How can a small protein cover a long, greasy surface and still satisfy the polar groups along it? Our target, a DUF3617 domain-containing protein from Sphingomonadaceae, poses that problem. Its strands and helices offer methionine, valine and leucine side chains, interspersed with amides, hydroxyls and loop backbone that are costly to bury without a hydrogen-bond partner.

The target sequence: MKRYATIAAIALAVLAAGCGAKDDKSKDAGTAAGSAARSQEEIRQEAAKLDKPRPGKYRQVSEVKQIDVPGLPSQMADQMKSTLQKSQVNEFCLTSAEAEKGYRDMFHDVGQNRECTYSRFDVDGGKLDAQMECTSKEGGKAVLTLGGTVAEDNSDITVKMDMTGDAQVGGQMKMTVHVNTKRIGDCQG

The starting design, a 63-residue minibinder with an N-terminal loop and two helices: MKNYHKNFIFIQIIKQLAQTFQRIYKVFEEYKKKNGGDDKVKKLAQMVKKEIKFFKKIIRRLA

Co-folded model of the target and the binder:
């Protein structure tokens, strides 16, 4: 009886082990690896590991760290870098009601549509590491990576975006944006 | 939807990204006015416009 089942183990081992880390050179798996997308509930549970933010007034500063648009005329590239060089500052009030909800449900709604899924979403000790992959119906592609730290009264997030137009549109753009958010006081009129 | 107010920290990050893409789009439009828009510039502008729409859709769903 027990020795009878040895044949079934081969199929499980091949699918689970084989194709991931080593098979970048020779892939026999059909489509994308089975771990390409995280479920909505997995996203919620992982995001719940982030501390709830304190209510209060926040100051958020964003800065474009890098932008690369292959084939852009040099004059246009210079103008773009000059325009984007200045950081942007935003201030807002986070109410107690908003803060109490935390991050649990924030991220899953982004990945609900059929165009975007999270291929990676991890929280450990206030460190966020997330990657979202989006495809348009015409074949355009975007990969968004969020990485950094999230604490109750501040966050420091780097957003990387890698965008490729569809077959008719074409074009590529890569951009890195740094976003720092700090609590600066109570919400007041 | 009403459970997420427009001021939540992550929504504000998305708004800043949308604004960044709007600034990029304006650079494309300024260049086209001065130099004419070749196909590559037009295609890049279309891609940027799609990203602006994407971020606005996220804001609408979460705010």
């Amino acid at each position: 009886m027990k020795r009878y089942a040895t044949i079934a183990a081969i199929a499980l081992a091949v699918l689970a082990a084989g194709c991931g880390a080593k098979d970048d050179k020779s892939k026999d798996a059909g489509t994308a690896a089975g771990s390409a997308a995280r479920s909505q509930e997995e996203i919620r549970q992982e995001a719940a590991k982030l501390d709830k933010p304190r209510p209060g007034k926040y100051r958020q500063v964003s800065e474009v760290k890098q932008i690369d648009v292959p084939g852009l005329p040099s004059q246009m590239a210079d103008q773009m870098k000059s325009t984007l060089q200045k950081s942007q500052v935003n201030e807002f009030c986070l109410t107690s009601a908003e803060a109490e909800k935390g991050y649990r449900d924030m991220f899953h709604d982004v990945g609900q549509n059929r165009e975007c899924t999270y291929s990676r979403f991890d929280v450990d000790g206030g460190k966020l590491d997330a990657q979202m992959e989006c495809t348009s119906k015409e074949g355009g592609k975007a990969v968004l990576t969020l990485g950094g730290t999230v604490a109750e009264d501040n966050s420091d997030i780097t957003v990387k975006m890698d965008m490729t137009g569809d077959a008719q549109v074409g074009g590529q753009m890569k951009m890195t944006v740094h976003v720092n958010t700090k609590r600066i006081g109570d919400c007041q009129g | 939807m009403k459970n997420y107010h427009k001021n939540f920290i992550f929504i504000q990050i998305i708004k800043q990204l949308a604004q960044t893409f709007q600034r990029i789009y304006k650079v494309f439009e300024e260049y086209k006015k001065k130099n004419g828009g070749d196909d590559k510039v037009k295609k890049l502008a279309q891609m940027v416009k799609k990203e602006i729409k994407f971020f606005k859709k996220i804001i609408r769903r979460l705010a």

Every structure and binding effect here is computed, not measured. Each step mutates the binder, beginning from the best design so far, which we call the template.

Step 1. Is Gln46Arg an upgrade?

Prediction: Yes, an upgrade. Gln46, in the second helix, only grazes target Val169, and the arginine has no lasting partner, so its own contacts do not explain the gain. Elsewhere, binder Tyr4 gains a hydrogen bond to the backbone of target Gly102, binder His5 gains one to target Glu98, and binder Lys43 settles against target Gln168. Arg46 joins the template.

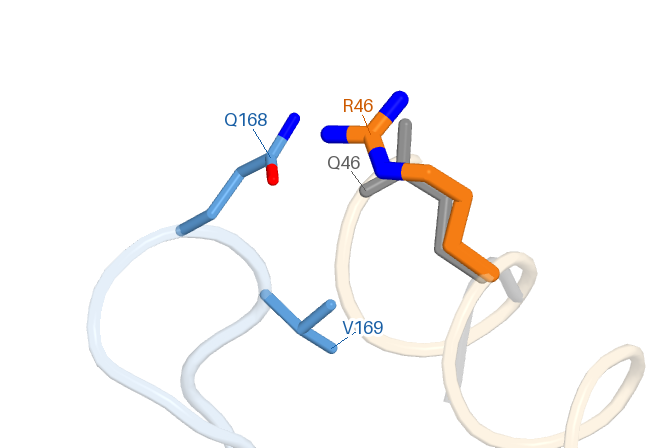
Gln46Arg, with the old side chain in gray, the new one in orange, and target Gln168 and Val169 in blue. These views use one predicted model apiece and draw its polar contacts as dashes; the text follows the consensus of the predictions, so the two can differ.

Step 2. Is it correct to say that Val27Phe/Glu30Thr/Met47Val/Phe54Gln outperforms the template?

Prediction: No, it underperforms badly. In the first helix, Phe27 reaches target Met76 but leaves Thr83, and Thr30 drops the hydrogen bond to target Gln79. In the second, Val47 trades target Gly171 and Met173 for Val169, while Gln54 gives up target Cys116. Thinner hydrophobic cover is a plausible cause, though we cannot blame any one mutation.

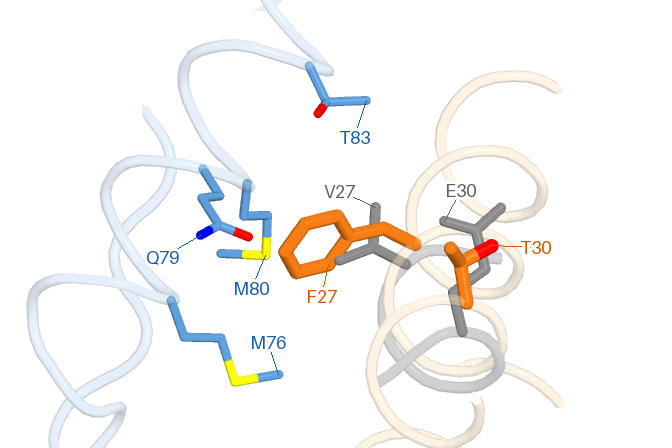
Val27Phe/Glu30Thr beside target Met76, Gln79, Met80 and Thr83.

Step 3. If we introduce Asn7Phe/Ile9Phe/Lys40Asp/Glu51Asp, should we expect the binder to improve?

Prediction: No, expect a steep decline. Binder Asn7, in the loop, hydrogen-bonds to the backbone of target Cys93; a phenyl ring cannot, and lies against target Met106 instead. Phe9 loses target Pro53 while reaching Tyr103 and Ser155. The short aspartates largely withdraw from target Gly71 and Met163, and the whole binder shifts.

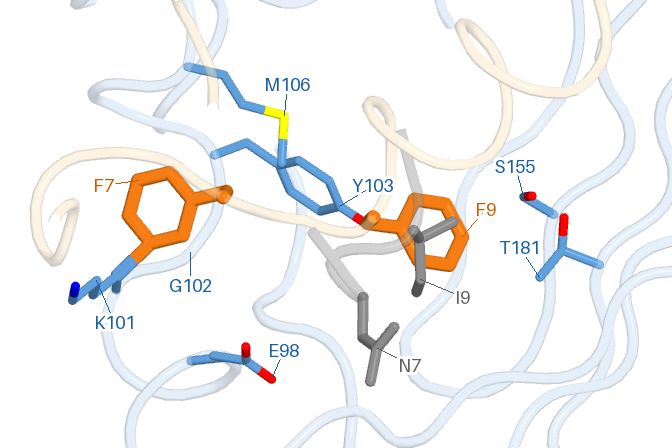
Asn7Phe/Ile9Phe with target residues including Tyr103, Met106, Ser155 and Thr181.

Step 4. Is Ile9Met/Phe21Met/Phe28Leu/Glu30Asp an upgrade?

Prediction: No, a downgrade. All these positions lie in the first helix. Met21 gains target Met173 but loses Met161 and Met175, and Leu28 loses target Leu72 and Met173, suggesting that broad rings cover this methionine-rich patch better. However, Met9 also leaves target Pro53 and Asp30 no longer bonds to target Gln79, so the cause may be shared.

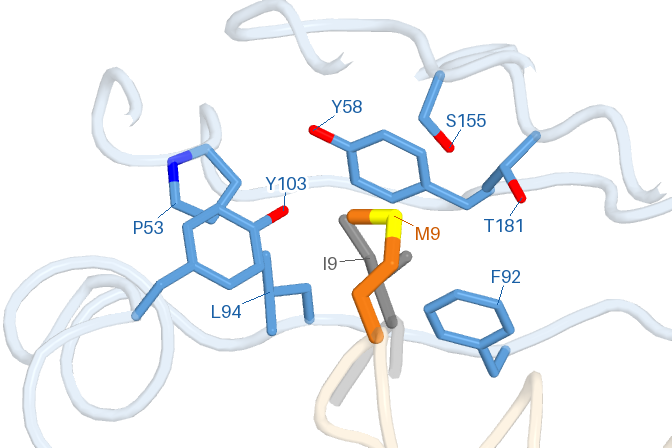
Ile9Met among target Pro53, Tyr58, Phe92 and Thr181.

Step 5. Can we say that Ile13Leu/Ile24Tyr/Met47Ser/Lys57Asn outperforms the template?

Prediction: No, it falls far short. Leu13 keeps target Val179, and Asn57 forfeits only a faint contact with target Asn113. The likelier culprits are Tyr24, which brings bulk and a hydroxyl among target Ile67, Met80 and Leu84 while exchanging Met175 for Val69, and Ser47, which abandons target Gly171 and Met173. The binder also changes position.

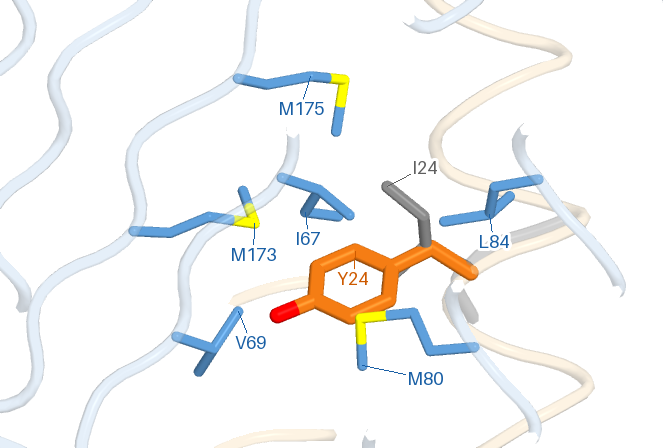
Ile24Tyr among target Ile67, Val69, Met80, Leu84, Met173 and Met175.

Step 6. Should we expect an improvement from Gln12Glu?

Prediction: No, expect a decline. At this first-helix position, both side chains hydrogen-bond to target Asn90 and rest on Phe92. Their shapes are similar, but a carboxylate costs more to remove from water than an amide, which may matter beside an aromatic ring. Binder Tyr4 also loses its bonds to the backbone of target Gly102 and Asp105.

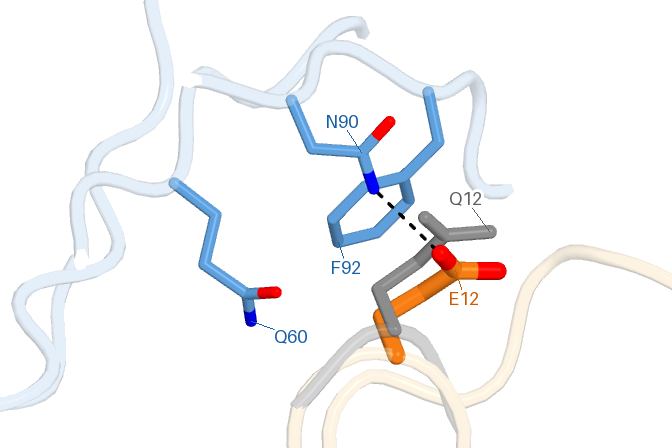
Gln12Glu beside target Gln60, Asn90 and Phe92.

Step 7. Is Thr20Gln an upgrade?

Prediction: No, a downgrade. Midway along the first helix, Thr20 sits against target Met175. Glutamine instead touches target Val64 and hydrogen-bonds to Ser62, while binder Gln16 loses its bond to target Gln60. A new hydrogen bond apparently need not repay what it displaces.

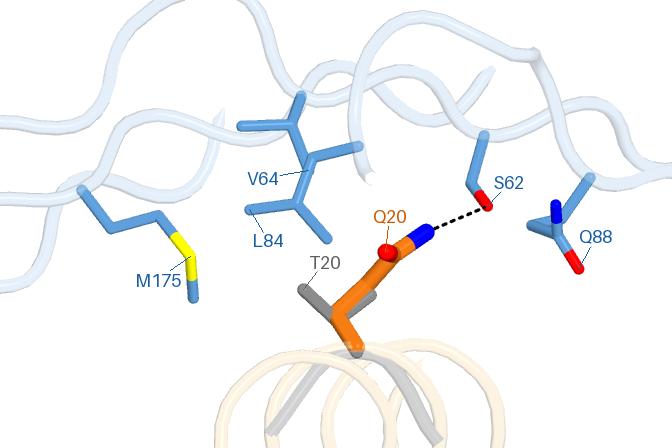
Thr20Gln with target Ser62, Val64 and Met175.

Step 8. Is it correct to say that Lys57Arg outperforms the template?

Prediction: No, performance is on par. Either side chain merely brushes target Asn113 from the second helix, and the positive charge is conserved. Binder Gln16 again loses its bond to target Gln60, so that loss alone probably does not explain the previous step. The template keeps its lysine.

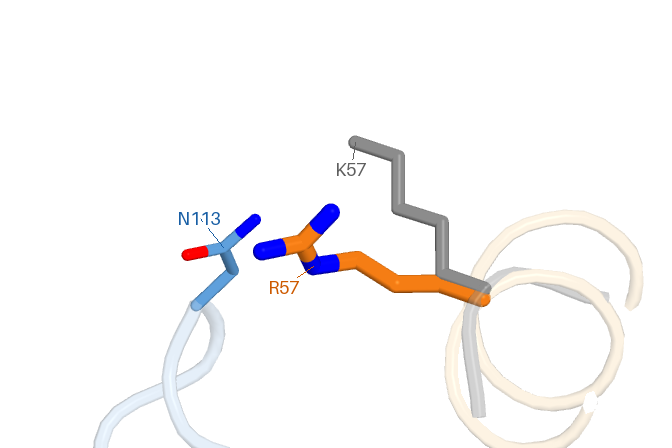
Lys57Arg near target Asn113.

Step 9. If we introduce Leu17Tyr/Lys40Glu/Lys43Arg/Arg46Glu, should the binder improve?

Prediction: No, expect a large decline. Tyr17 retains leucine's contacts with target Val159 and Val177 and adds Met161 and Met175, but its hydroxyl may suit those nonpolar strands poorly. On the second helix, Glu40 still meets target Gly71, Glu46 reaches target Val169, and Arg43 loses target Gln168. The charge reversals could also contribute.

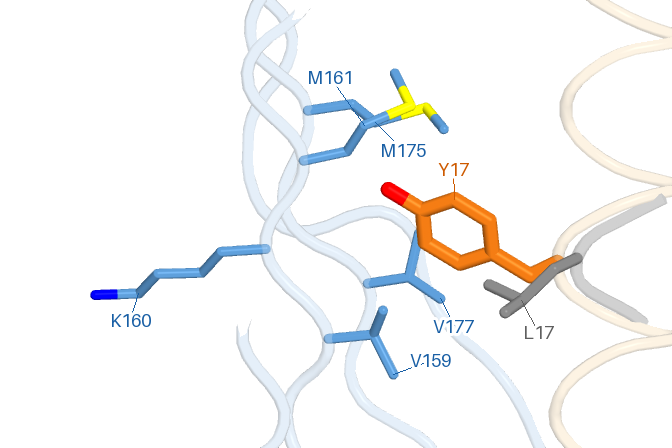
Leu17Tyr against target Val159, Met161, Met175 and Val177.

Step 10. Is Val27His an upgrade?

Prediction: No, more of a sidegrade. Histidine preserves valine's packing against the target helix bearing Gln79, Met80 and Thr83, and adds a hydrogen bond to that threonine. Meanwhile binder Glu30 loses its bond to target Gln79, and binder Gln16 loosens from target Gln60 and Ser62. Gains and losses perhaps cancel, and Val27 stays.

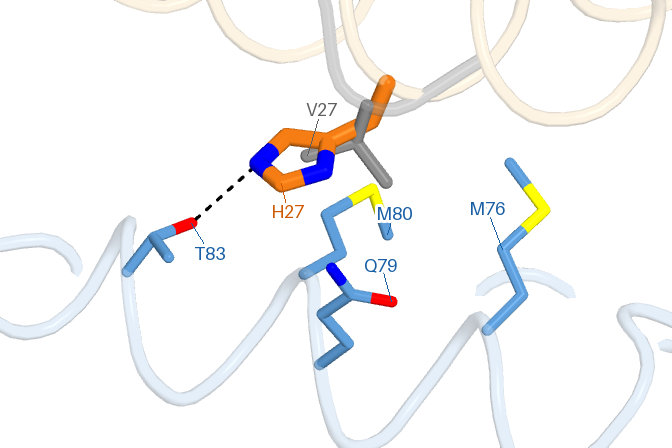
Val27His beside target Gln79, Met80 and Thr83.

Step 11. Can we say that Ile13Gln outperforms the template?

Prediction: No, it underperforms. This first-helix position still contacts target Val179, and its backbone gains a hydrogen bond to target Gln60. Yet an amide now lies where hydrocarbon met hydrocarbon, probably shedding water for little return. Binder Tyr4 also lets go of the backbone of target Gly102 and Asp105.

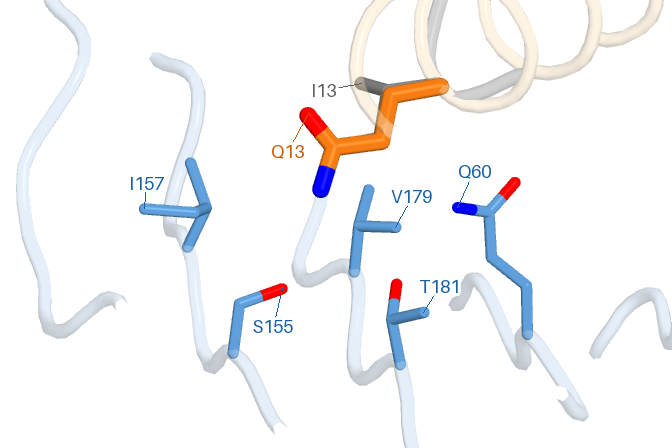
Ile13Gln with target Gln60, Ile157 and Val179.

Step 12. Should we expect Asn7Trp/Gln12Ser/Gln16Leu/Arg61Tyr to improve the binder?

Prediction: No, expect a severe decline. Trp7 forfeits the bond to the backbone of target Cys93, Ser12 bonds to target Gln60 in place of Asn90, and Leu16 replaces hydrogen bonds to target Gln60 and Ser62 with packing against Ser62 and Val179. Near the binder's end, Tyr61 leaves target Asp109 and Gln112. The binder moves, plausibly because those polar contacts help align it.

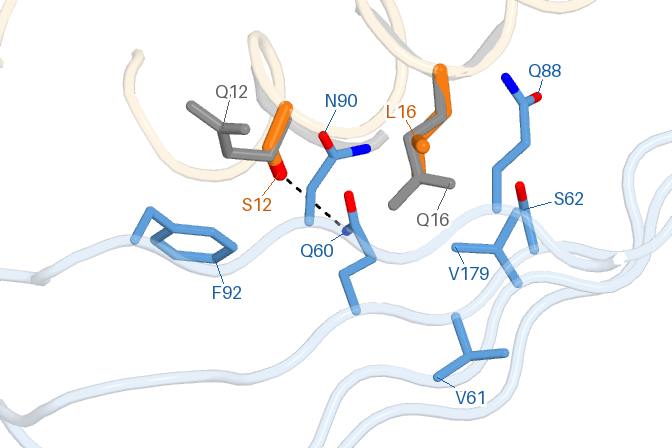
Gln12Ser/Gln16Leu with target Gln60, Ser62, Asn90, Phe92 and Val179.

Step 13. Is Gln12Tyr an upgrade?

Prediction: No, a major downgrade. Tyrosine still leans on target Phe92, but the hydrogen bond to target Asn90 disappears. The binder sits differently, and its Tyr4 loses bonds to target Gly102 and Asp105. The ring seems to lack the size and geometry that let glutamine serve both partners.

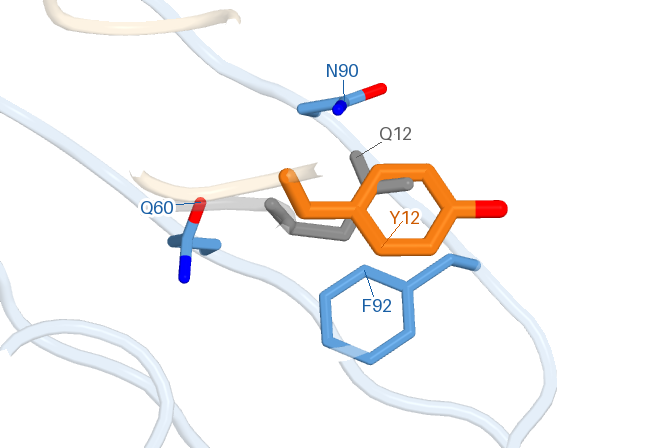
Gln12Tyr beside target Gln60, Asn90 and Phe92.

Step 14. Is it correct to say that Ile9Pro/Gln16Asn/Asn35Glu/Lys57Arg outperforms the template?

Prediction: Yes, it outperforms the template. Pro9 sits at the start of the first helix, where proline's rigid backbone is generally well tolerated. It keeps target Pro53 and Phe92, exchanges Tyr58 and Thr181 for Leu94, and hydrogen-bonds through its backbone to target Gln60. The shorter Asn16 releases that glutamine but keeps its bond to target Ser62. Glu35 skims target Gln75, where asparagine had no stable contact, and Arg57 rests against target Asn113.

Lys57Arg alone changes little, which points toward the other mutations or their combination without singling one out. All four enter the template.

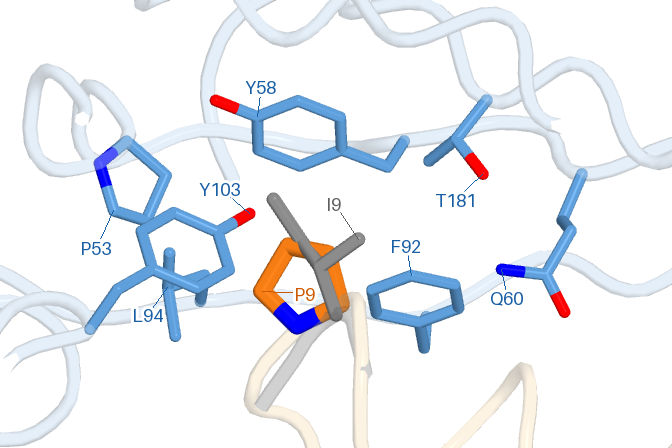
Ile9Pro among target Pro53, Tyr58, Gln60, Phe92 and Leu94.

Step 15. If we introduce Gln12Glu into this new template, should we expect an improvement?

Prediction: No, expect a sharp decline. Contacts with target Asn90 and Phe92 again survive, while binder Tyr4 loses its bonds to the backbone of target Gly102, Asp105 and Met106. A setback in both templates suggests that negative charge is unwelcome here, so Gln12 stays.

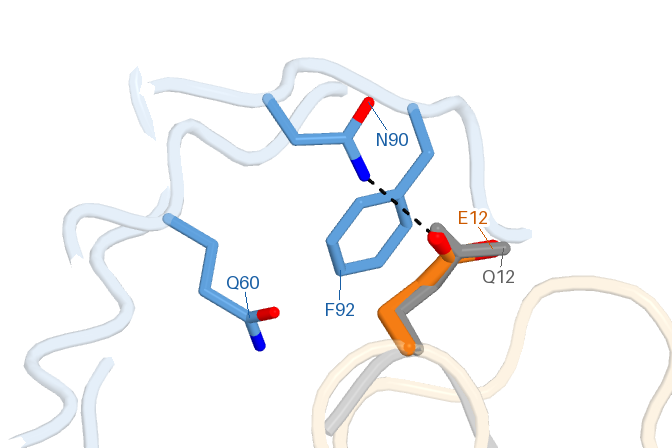
Gln12Glu with target Gln60, Asn90 and Phe92.

The best design by predicted binding therefore carries Ile9Pro/Gln16Asn/Asn35Glu/Gln46Arg/Lys57Arg, and its interface is modelled with confidence.

Its sequence: MKNYHKNFPFIQIIKNLAQTFQRIYKVFEEYKKKEGGDDKVKKLARMVKKEIKFFKRIIRRLA

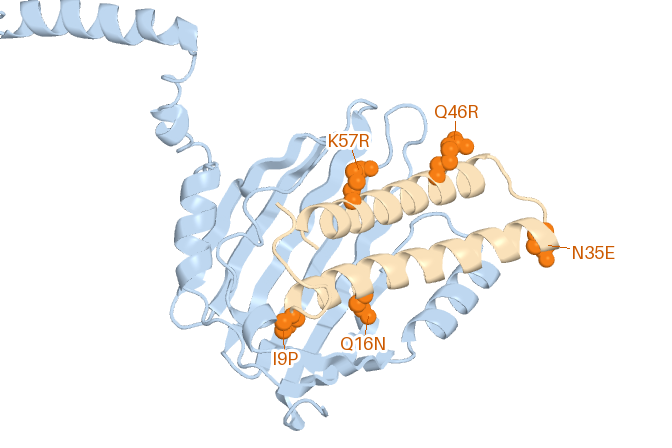
The final complex, with the target in pale blue, the binder in pale orange, and side chains that differ from the start as orange spheres.

So what does this target want? The predictions favor a hydrophobic face on the binder: aliphatic Ile13, Leu17 and Ile24, aromatic Phe21 and Phe28, and compact Thr20, with Met47 and Phe54 extending the cover. Among these, only positions 13 and 20 are tested alone, and glutamine fares worse at both.

Around that face, they favor neutral amides at binder positions 7, 12 and 16, most clearly Gln12, and a Tyr4 that holds the target's loop backbone, a grip that weakens in many losing variants. Binder Arg46 helps for reasons that remain unclear, Pro9 belongs to a favorable combination, and positions 27 and 57 allow some latitude. The predictions argue against an acid or a bulky ring at position 12 and, more tentatively, against shrinking the hydrophobic side chains, adding tyrosine hydroxyls among them, or replacing the hydrogen-bonding amides with greasy groups.